# Substitutions in a nanobody against a bacterial glutaredoxin

Target, a bacterial glutaredoxin: MELQDKIKKEISDNSVMLYMKGTKEMPMCGFSATVVKILNNHNISYKAVNVLEDPNIRVELSNLSNWPTIPQLFVNGELVGGCDIALDLHNSGQLKNILDKAI

Starting nanobody (VHH): QVQLVESGGGLVQAGGSLRLSCAASGFTSRIHFMAWFRRAPGKEREFVAAILLNVGLTYYADSVKGRFTISRDHAKNTVSLQMNSLRPEDTAVYYCAALEGGSSRGITLEQYNYWGQGTRVTVSA

Modelled complex:
Amino acid sequence: MELQDKIKKEISDNSVMLYMKGTKEMPMCGFSATVVKILNNHNISYKAVNVLEDPNIRVELSNLSNWPTIPQLFVNGELVGGCDIALDLHNSGQLKNILDKAI
Amino acid sequence: QVQLVESGGGLVQAGGSLRLSCAASGFTSRIHFMAWFRRAPGKEREFVAAILLNVGLTYYADSVKGRFTISRDHAKNTVSLQMNSLRPEDTAVYYCAALEGGSSRGITLEQYNYWGQGTRVTVSA
């Protein structure tokens, strides 16, 4: 399975999917850490992939999503956005509604 | 190739309302934002409103917040701008724009890849 196909499968198989720098337990950039904190406040289960383990992940993910930066948050197979978008959704209360539809 | 066509411009009295539409053709699923910008006579283009297509998150310039509403037709890549409580300072050419790619809030003119020809709005005193 090619890497892009693997990434597509990960996004479709996981209701909440986060591509980040570092891990949930040890985020390695402030933007990724911010998204992790936001998701933790919502008490939801999600999968995270550390793009630093394979630089090809970032390239293929960004080609697929047409979003050039990390982190990238996907919900129900669709790109929500990066750190700025997740933060804006969180502060407005809209992120809760999006995450509640992740069944 | 994405092409954007604005419609709905015209002359309206202050305090009145107008609805602009932007039809996109040749669109791709890679367009994240659609937005409205405007250029008043003798001024540079300025941000008016944007919508993040996948989630419906909206952004507004402070000068139009509460008066203008950007919305989308979920069946098409079509956006509208409902303009209420219009003022003479809203007089401008209004441009539809689309962002393929992007990494932020979609409120900066330089981010936008595709532009319509504009539709003129004149608000009389």
């Amino acid at each position: 399975m090619e890497l892009q196909d693997k990434i597509k499968k990960e996004i479709s198989d996981n209701s909440v999917m986060l591509y980040m720098k570092g891990t949930k337990e040890m985020p390695m950039c402030g933007f990724s850490a911010t998204v992790v904190k936001i998701l933790n406040n919502h008490n939801i289960s999600y999968k995270a992939v550390n793009v630093l383990e394979d630089p090809n992940i970032r390239v293929e993910l960004s080609n697929l999503s047409n979003w050039p930066t990390i982190p990238q948050l996907f919900v129900n197979g669709e790109l929500v956005g990066g750190c700025d978008i997740a933060l804006d959704l969180h502060n407005s209360g809209q992120l809760k509604n999006i995450l509640d539809k992740a069944i | 190739q994405v092409q954007l066509v604005e419609s709905g411009g015209g002359l309206v009295q202050a305090g009145g309302s107008l609805r602009l539409s932007c039809a996109a053709s040749g669109f791709t699923s890679r367009i994240h934002f659609m937005a409205w910008f405007r250029r008043a006579p003798g001024k540079e283009r300025e941000f008016v409103a944007a919508i993040l297509l996948n989630v419906g998150l909206t952004y507004y310039a402070d000068s139009v917040k509460g008066r203008f509403t950007i919305s989308r037709d979920h069946a098409k890549n079509t956006v509208s701008l409902q303009m209420n409580s219009l003022r003479p300072e809203d007089t401008a050419v209004y441009y539809c724009a689309a962002l393929e790619g992007g990494s932020s809030r979609g409120i900066t003119l330089e981010q936008y890849n595709y532009w319509g020809q504009g539709t003129r709005v004149t608000v009389s005193a």

The site on the target spans a loop (N66, W67, P68), a strand (E78 to G81) and a helical face carrying acidic D84 and D88 beside hydrophobic I85, L89 and I98. The nanobody's CDR1 meets the loop, CDR2 covers the strand and helical face, and CDR3 reaches both the loop and the acidic pair.

Numbering is sequential along each chain, not an antibody scheme, and residues belong to the nanobody unless marked as the target's. All structures and effects here come from computation, not from experiment. Each step modifies the current lead, initially the starting design.

## N54W and S103W

N54 in CDR2 hydrogen-bonds to the backbone of target L79, and S103 in CDR3 rests on target P68 and T69. Set against the current lead, the double tryptophan variant is a weaker predicted binder and is dropped. W54 lies against target V75, E78, V80 and I98 but loses the hydrogen bond, while W103 keeps only target P68. The added hydrophobic surface apparently does not repay those losses.

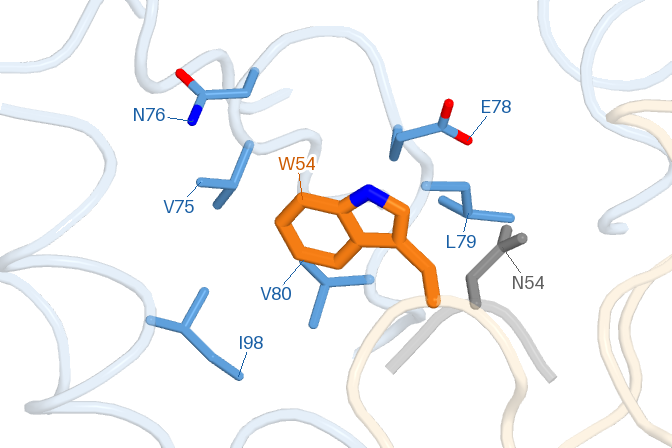
N54W near target V75, E78, L79, V80 and I98, with the old side chain gray, the new one orange and target residues blue. Here and below, any dashes link polar atoms that lie close in one sampled model; the text counts only contacts that most of the models share.

## L57N and R105S

L57 in CDR2 sits on target I85 and L89, while R105 in CDR3 lies along target D84 and forms a salt bridge with target D88. Predicted engagement falls sharply with these substitutions, and the lead stands. The variant cannot be placed reliably, so its contacts are unknown. Removing a hydrophobic contact and a charge pair together is a plausible cause.

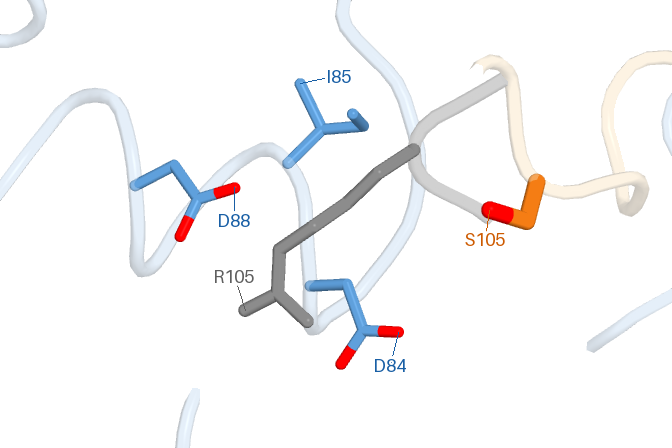
R105S near target D84, I85 and D88, with the variant laid onto the earlier design's pose.

## R30N and L57M

R30 in CDR1 hydrogen-bonds to target N66 and the backbone of target N63; L57 covers target I85 and L89. Introduce R30N and L57M, and predicted binding declines, so neither is kept. N30 makes no lasting contact, probably because it is too short. M57 shifts to target D88 and L89, and F33 picks up target I85.

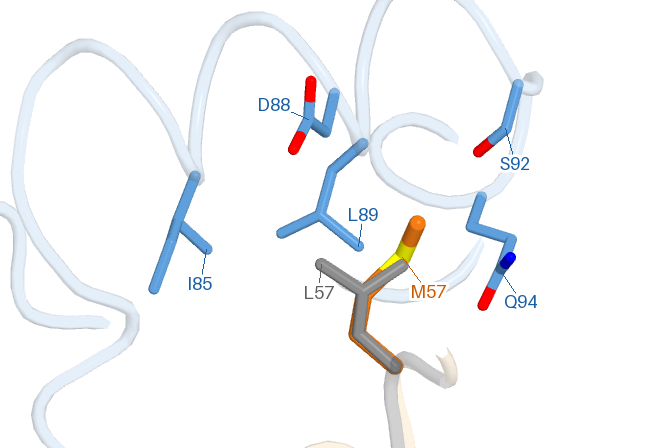
L57M beside target I85, D88 and L89.

## H32F and N54R

H32 in CDR1 touches target W67 and hydrogen-bonds to the backbone of target S65 and N66; N54 bonds to that of target L79. In predicted binding, this pair is neither a clear gain nor a clear loss, and the lead is unchanged. F32 trades the hydrogen bonds for packing against target W67 and L79. R54 keeps its backbone bond and adds a salt bridge to target E78. Although F33 gains target I85, L52, V55 and L57 each lose hydrophobic contact, which may cancel the gains.

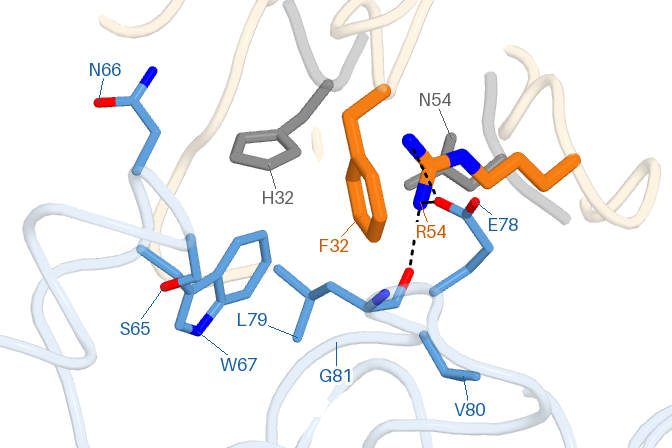
H32F and N54R with target S65 to W67 and E78 to G81.

## G102A and R105N

G102 in CDR3 skims the target's N66 to P68 loop, and R105 pairs with target D88. The model estimates that these substitutions greatly diminish binding, and they are discarded. No dependable pose emerges. Losing the positive charge is a likely cause, though the loop may also need glycine's flexibility.

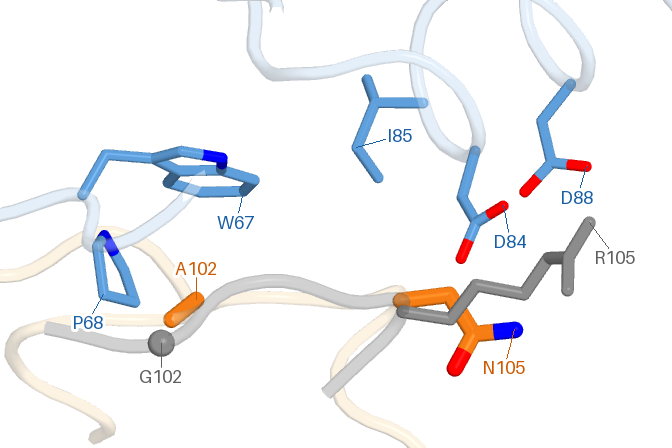
R105N and G102A with target W67, P68, D84 and D88.

## F33N and L57F

F33 in CDR1 only grazes target I85, while L57 contacts target I85 and L89. The variant is a far weaker predicted binder than the current lead and is set aside. Its placement is too uncertain for contacts to explain this. F33 may support the nanobody's own loops, or a ring may be too bulky at 57.

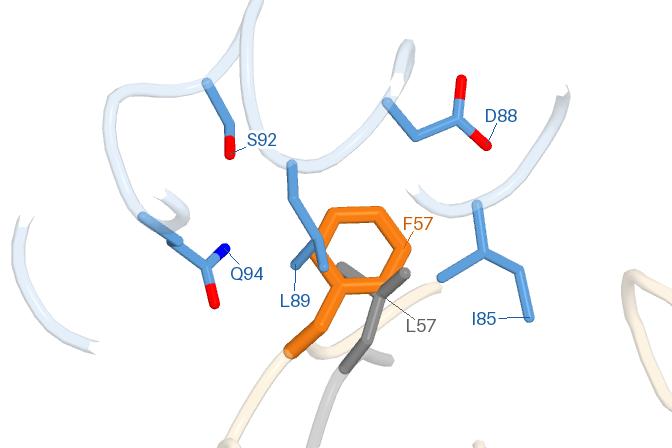
L57F with target I85, D88 and L89.

## F33L and V55A

F33 lies at the edge of target I85, and V55 in CDR2 nestles against target V80 and I98. Shrinking both strongly reduces modelled engagement, so the lead stays. Again there is no trustworthy pose. Both replacements are nonpolar, which suggests that size or shape matters at one position or both.

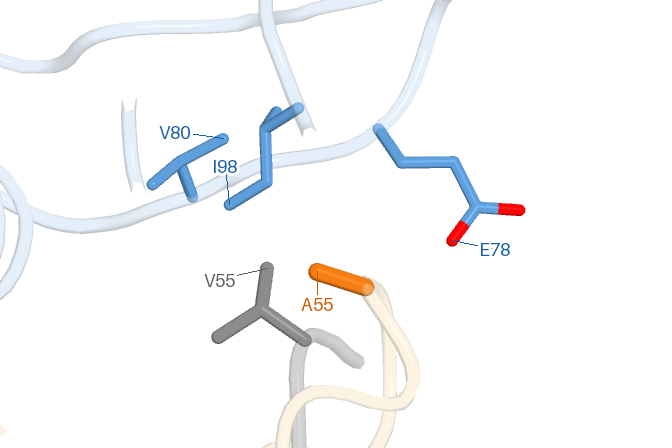
V55A with target E78, V80 and I98.

## L52Y and G101R

L52 in CDR2 touches target I85, and G101 in CDR3 just reaches target N66. Introduce L52Y and G101R, and the result is an improvement in predicted binding. This variant becomes the current lead.

Y52 spreads across target W67, V80 and I85 and hydrogen-bonds to the backbone of target V80, a residue V55 no longer covers. R101 and the backbone of E100 both hydrogen-bond to target N66. Tyrosine seems suited to this spot, where its ring covers nonpolar side chains and its hydroxyl can reach a strand's backbone. The step does not separate the two contributions.

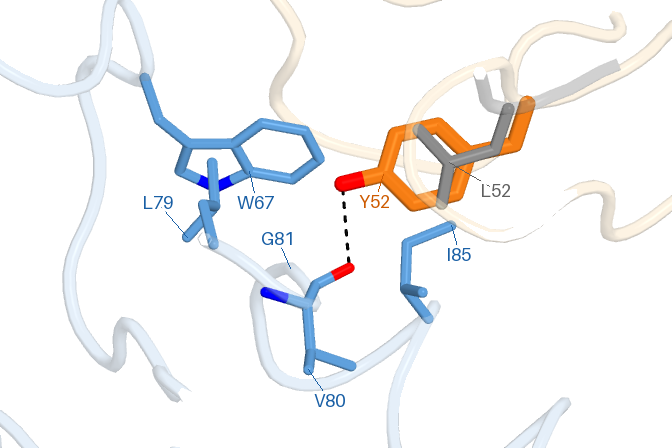
L52Y among target W67, V80 and I85.

## G56D and I107R

Neither G56 in CDR2 nor I107 in CDR3 has a persistent contact with the target. In predicted binding, the pair is an improvement over the current lead, and both are carried forward. The new residues also make no stable contact. Elsewhere, R30 gives up several contacts with target N63 and N66 for a salt bridge to target E78, and R101 settles against target N66 and P68. The contacts offer no direct explanation; loop shape or overall electrostatics may be involved.

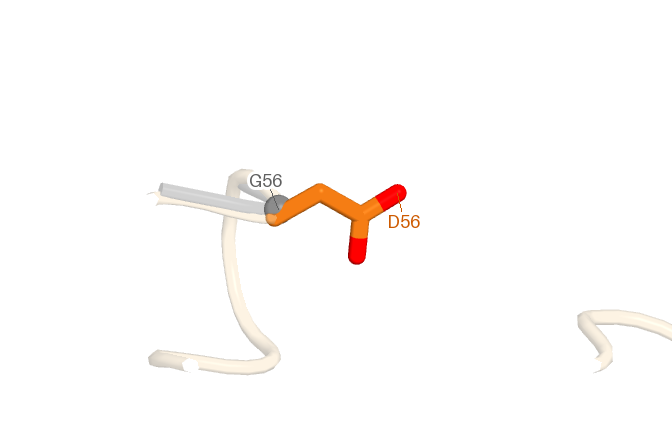
G56D, with no target residue close enough to be drawn.

## H32F and N113D

H32 bonds to the backbone of target S65 and N66 and leans on target N66 and W67; N113 in CDR3 has no regular partner on the target. The model estimates that the pair boosts binding, making this the current lead.

F32 fits against target N66, W67 and L79, D113 stays out of contact, and R101 loses its recent packing. A nonpolar ring may suit the surface formed by target W67 and L79. However, H32F brought no net gain earlier alongside N54R, so its partner or the surrounding sequence probably matters too.

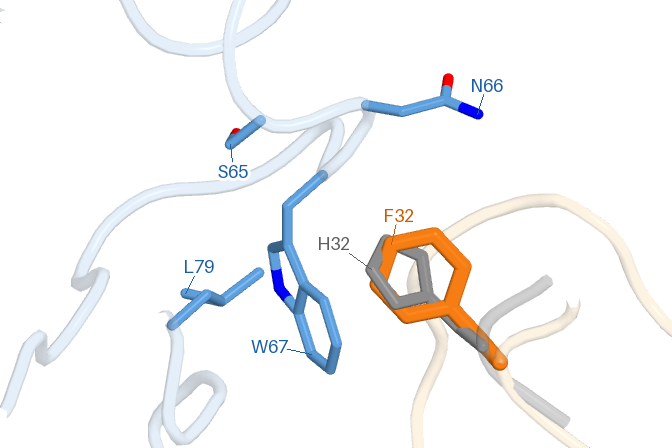
H32F beside target S65, N66, W67 and L79.

## F32D and S103T

F32 contacts target N66, W67 and L79, while S103 now only brushes target W67 and I85. Against the current lead, this variant is a much weaker predicted binder and is not kept. D32 hardly reaches target W67, T103 meets target P68, and G102 loses a backbone hydrogen bond to target N66. A short, charged side chain is probably a poor match for the surface the ring covered.

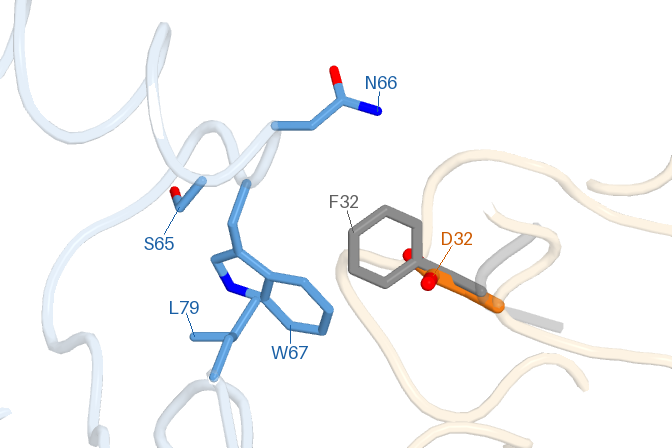
F32D beside target N66, W67 and L79.

## Y52M and R101G

Y52 covers target W67, V80 and I85 and bonds to the strand's backbone; R101 by now only grazes target N66. The predicted effect is a large drop in engagement, and the lead holds. M52 retains target W67 and I85 but loses both packing and bonding to target V80. E100 also loses its bond to target N66. Renewed contacts from R30 and V55 apparently cannot compensate.

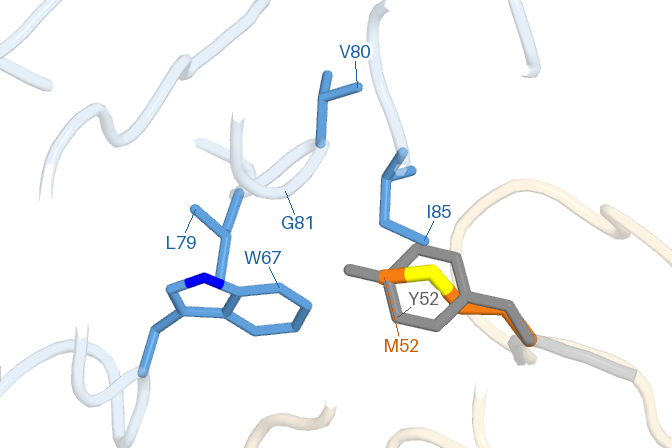
Y52M among target W67, V80 and I85.

## Y52F and L57V

Y52 hydrogen-bonds to the backbone of target V80, and L57 spans target I85 and L89. Make both conservative substitutions, and predicted binding declines steeply, so neither is adopted. F52 preserves the ring's packing but lacks the hydrogen bond, and V57 reaches only target L89. The hydroxyl, leucine's extra reach or both appear important.

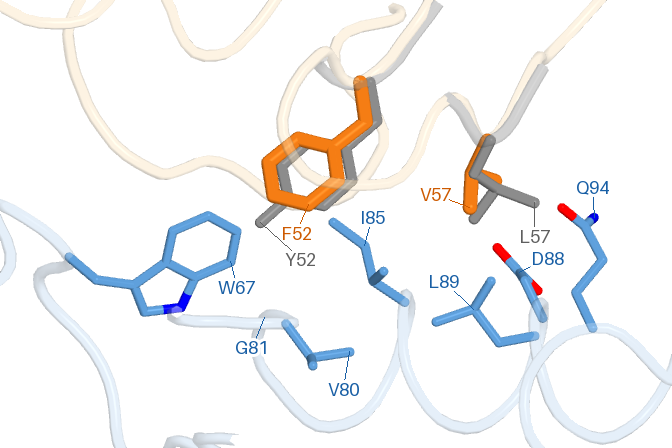
Y52F and L57V with target W67, V80, I85 and L89.

## F32Y and R101G

F32 rests on target N66, W67 and L79, and R101 lightly touches target N66. In predicted binding, this pair is a long way behind the current lead, which remains. Y32 keeps the packing and adds a bond to the backbone of target S65, while G101 still grazes target N66. These contacts do not account for the loss.

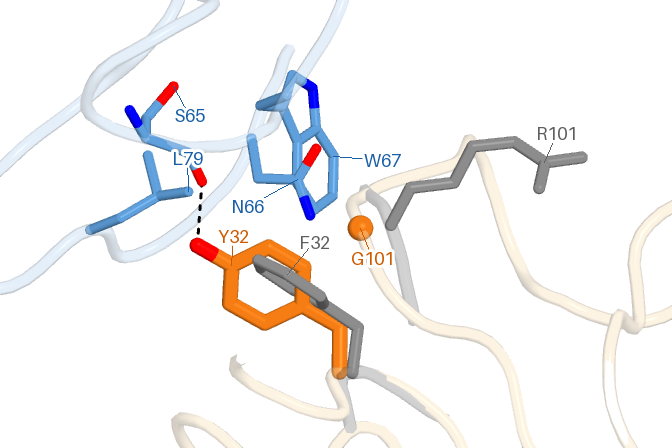
F32Y and R101G with target S65, N66, W67 and L79.

## F32N and R101G

Here asparagine replaces the F32 ring on target N66, W67 and L79, and R101, at the fringe of target N66, again becomes glycine. The model estimates diminished binding, and the variant is dropped. N32 only skims target N66 and W67. E100 and G102 lose their bonds to target N66, as S104 does to target D84. Those losses probably outweigh new packing by V55 and S103.

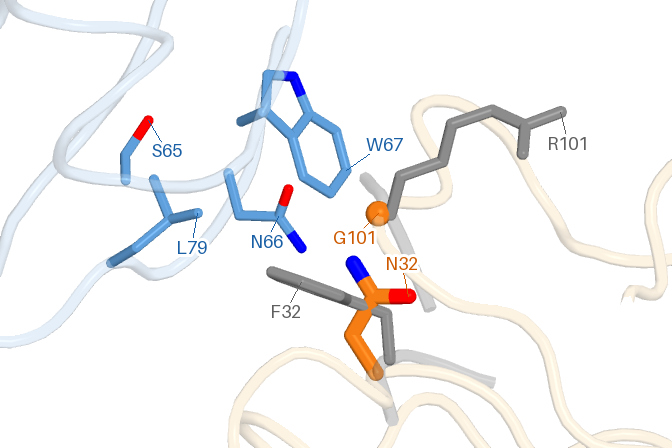
F32N and R101G with target N66, W67 and L79.

## F32R and R105E

F32 lies on target N66, W67 and L79, and R105 now forms salt bridges with both target D84 and D88. The variant is predicted to bind far more weakly than the current lead and goes no further. R32 bonds to the backbone of target S65 without the ring's packing, E105 disengages, and G102 and S104 lose their hydrogen bonds. Repulsion between glutamate and the target's acidic pair probably contributes.

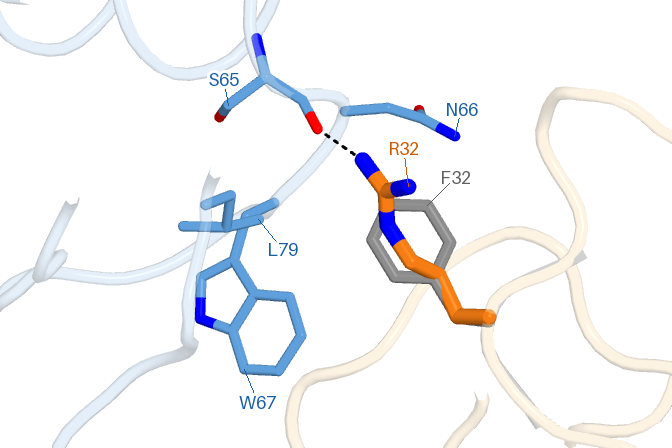
F32R beside target S65, N66, W67 and L79.

## R101G and L109A

R101 makes marginal contact with target N66, and L109 in CDR3 has no consistent contact. Computed engagement is greatly reduced, and the lead is retained. Direct contacts at both positions hardly change, but E100 and S104 lose their bonds to target N66 and D84 respectively, while S103 gains target P68. One or both original residues may help hold CDR3 in shape.

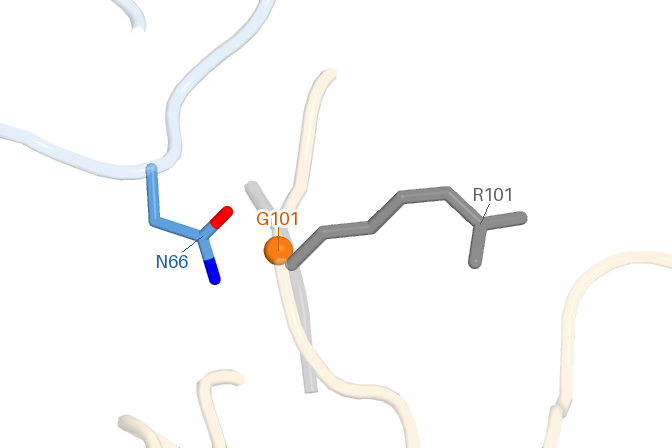
R101G near target N66.

## Y59H and S103G

Y59 in CDR2 lies against target D88 and hydrogen-bonds to it; S103 brushes target W67 and I85. Introduce this pair and predicted binding declines, leaving the lead in place. H59 keeps the packing without the bond, perhaps for lack of reach, and G103 makes only glancing contact. R107 gains a salt bridge to target D88, but R105 stops packing there and S104 loses its bond to target D84.

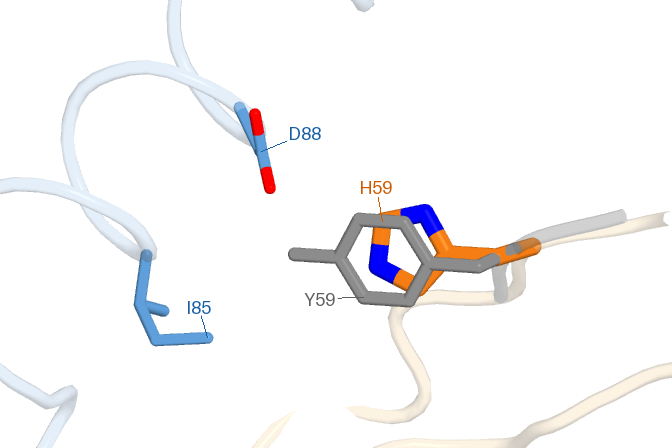
Y59H beside target I85 and D88.

## Y52F and G102V

Y52 bonds to the backbone of target V80, and G102 bonds backbone to backbone with target N66. In predicted binding, the pair is a large setback from the current lead and is not kept. F52 again packs without the hydrogen bond. V102 touches target W67 in place of its backbone bond, and S104 loses its bond to target D84. Branched valine may distort a turn that glycine allows.

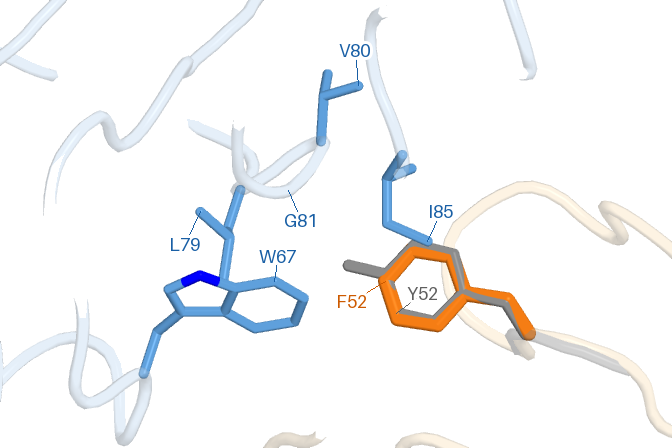
Y52F among target W67, V80 and I85.

## The design with H32F, L52Y, G56D, G101R, I107R and N113D

The best design is the lead established by H32F and N113D, and it is predicted to bind far better than the start, with a confidently modelled interface.

Final sequence: QVQLVESGGGLVQAGGSLRLSCAASGFTSRIFFMAWFRRAPGKEREFVAAIYLNVDLTYYADSVKGRFTISRDHAKNTVSLQMNSLRPEDTAVYYCAALERGSSRGRTLEQYDYWGQGTRVTVSA

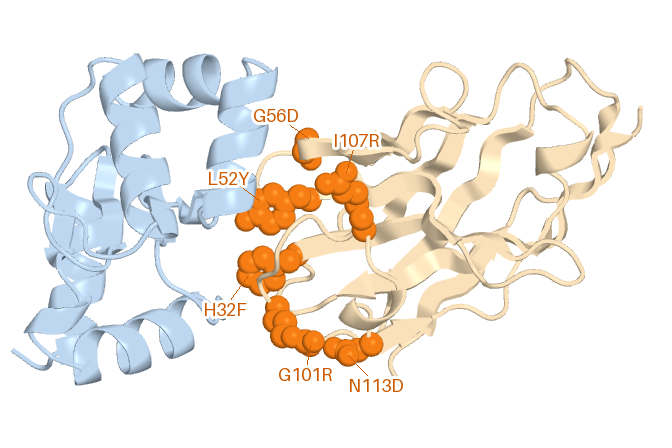
The whole final complex, with the target pale blue, the nanobody pale orange and side chains that differ from the start as orange spheres.

## What this target wants from a binder

Every step changes two residues, so preferences at single positions are inferences. The predictions favor a hydrophobic center: phenylalanine at 32 against target W67 and L79, tyrosine at 52 over target W67, V80 and I85, and aliphatic V55 and L57 on the patch formed by target I85, L89 and I98.

Around that center they favor hydrogen bonds, from Y52 and N54 to the target strand's backbone and from the backbones of E100 and G102 to target N66. Target D84 and D88 are best met by arginine at 105, supported by the hydroxyls of S104 and Y59. Arginine at 101 is favored despite its slight contact, since every variant returning it to glycine fares worse.

The predictions disfavor variants that remove or reverse the charge at 105, drop the hydroxyl at 52, exchange F32 for a more polar residue, enlarge G102, or replace F33 or L57.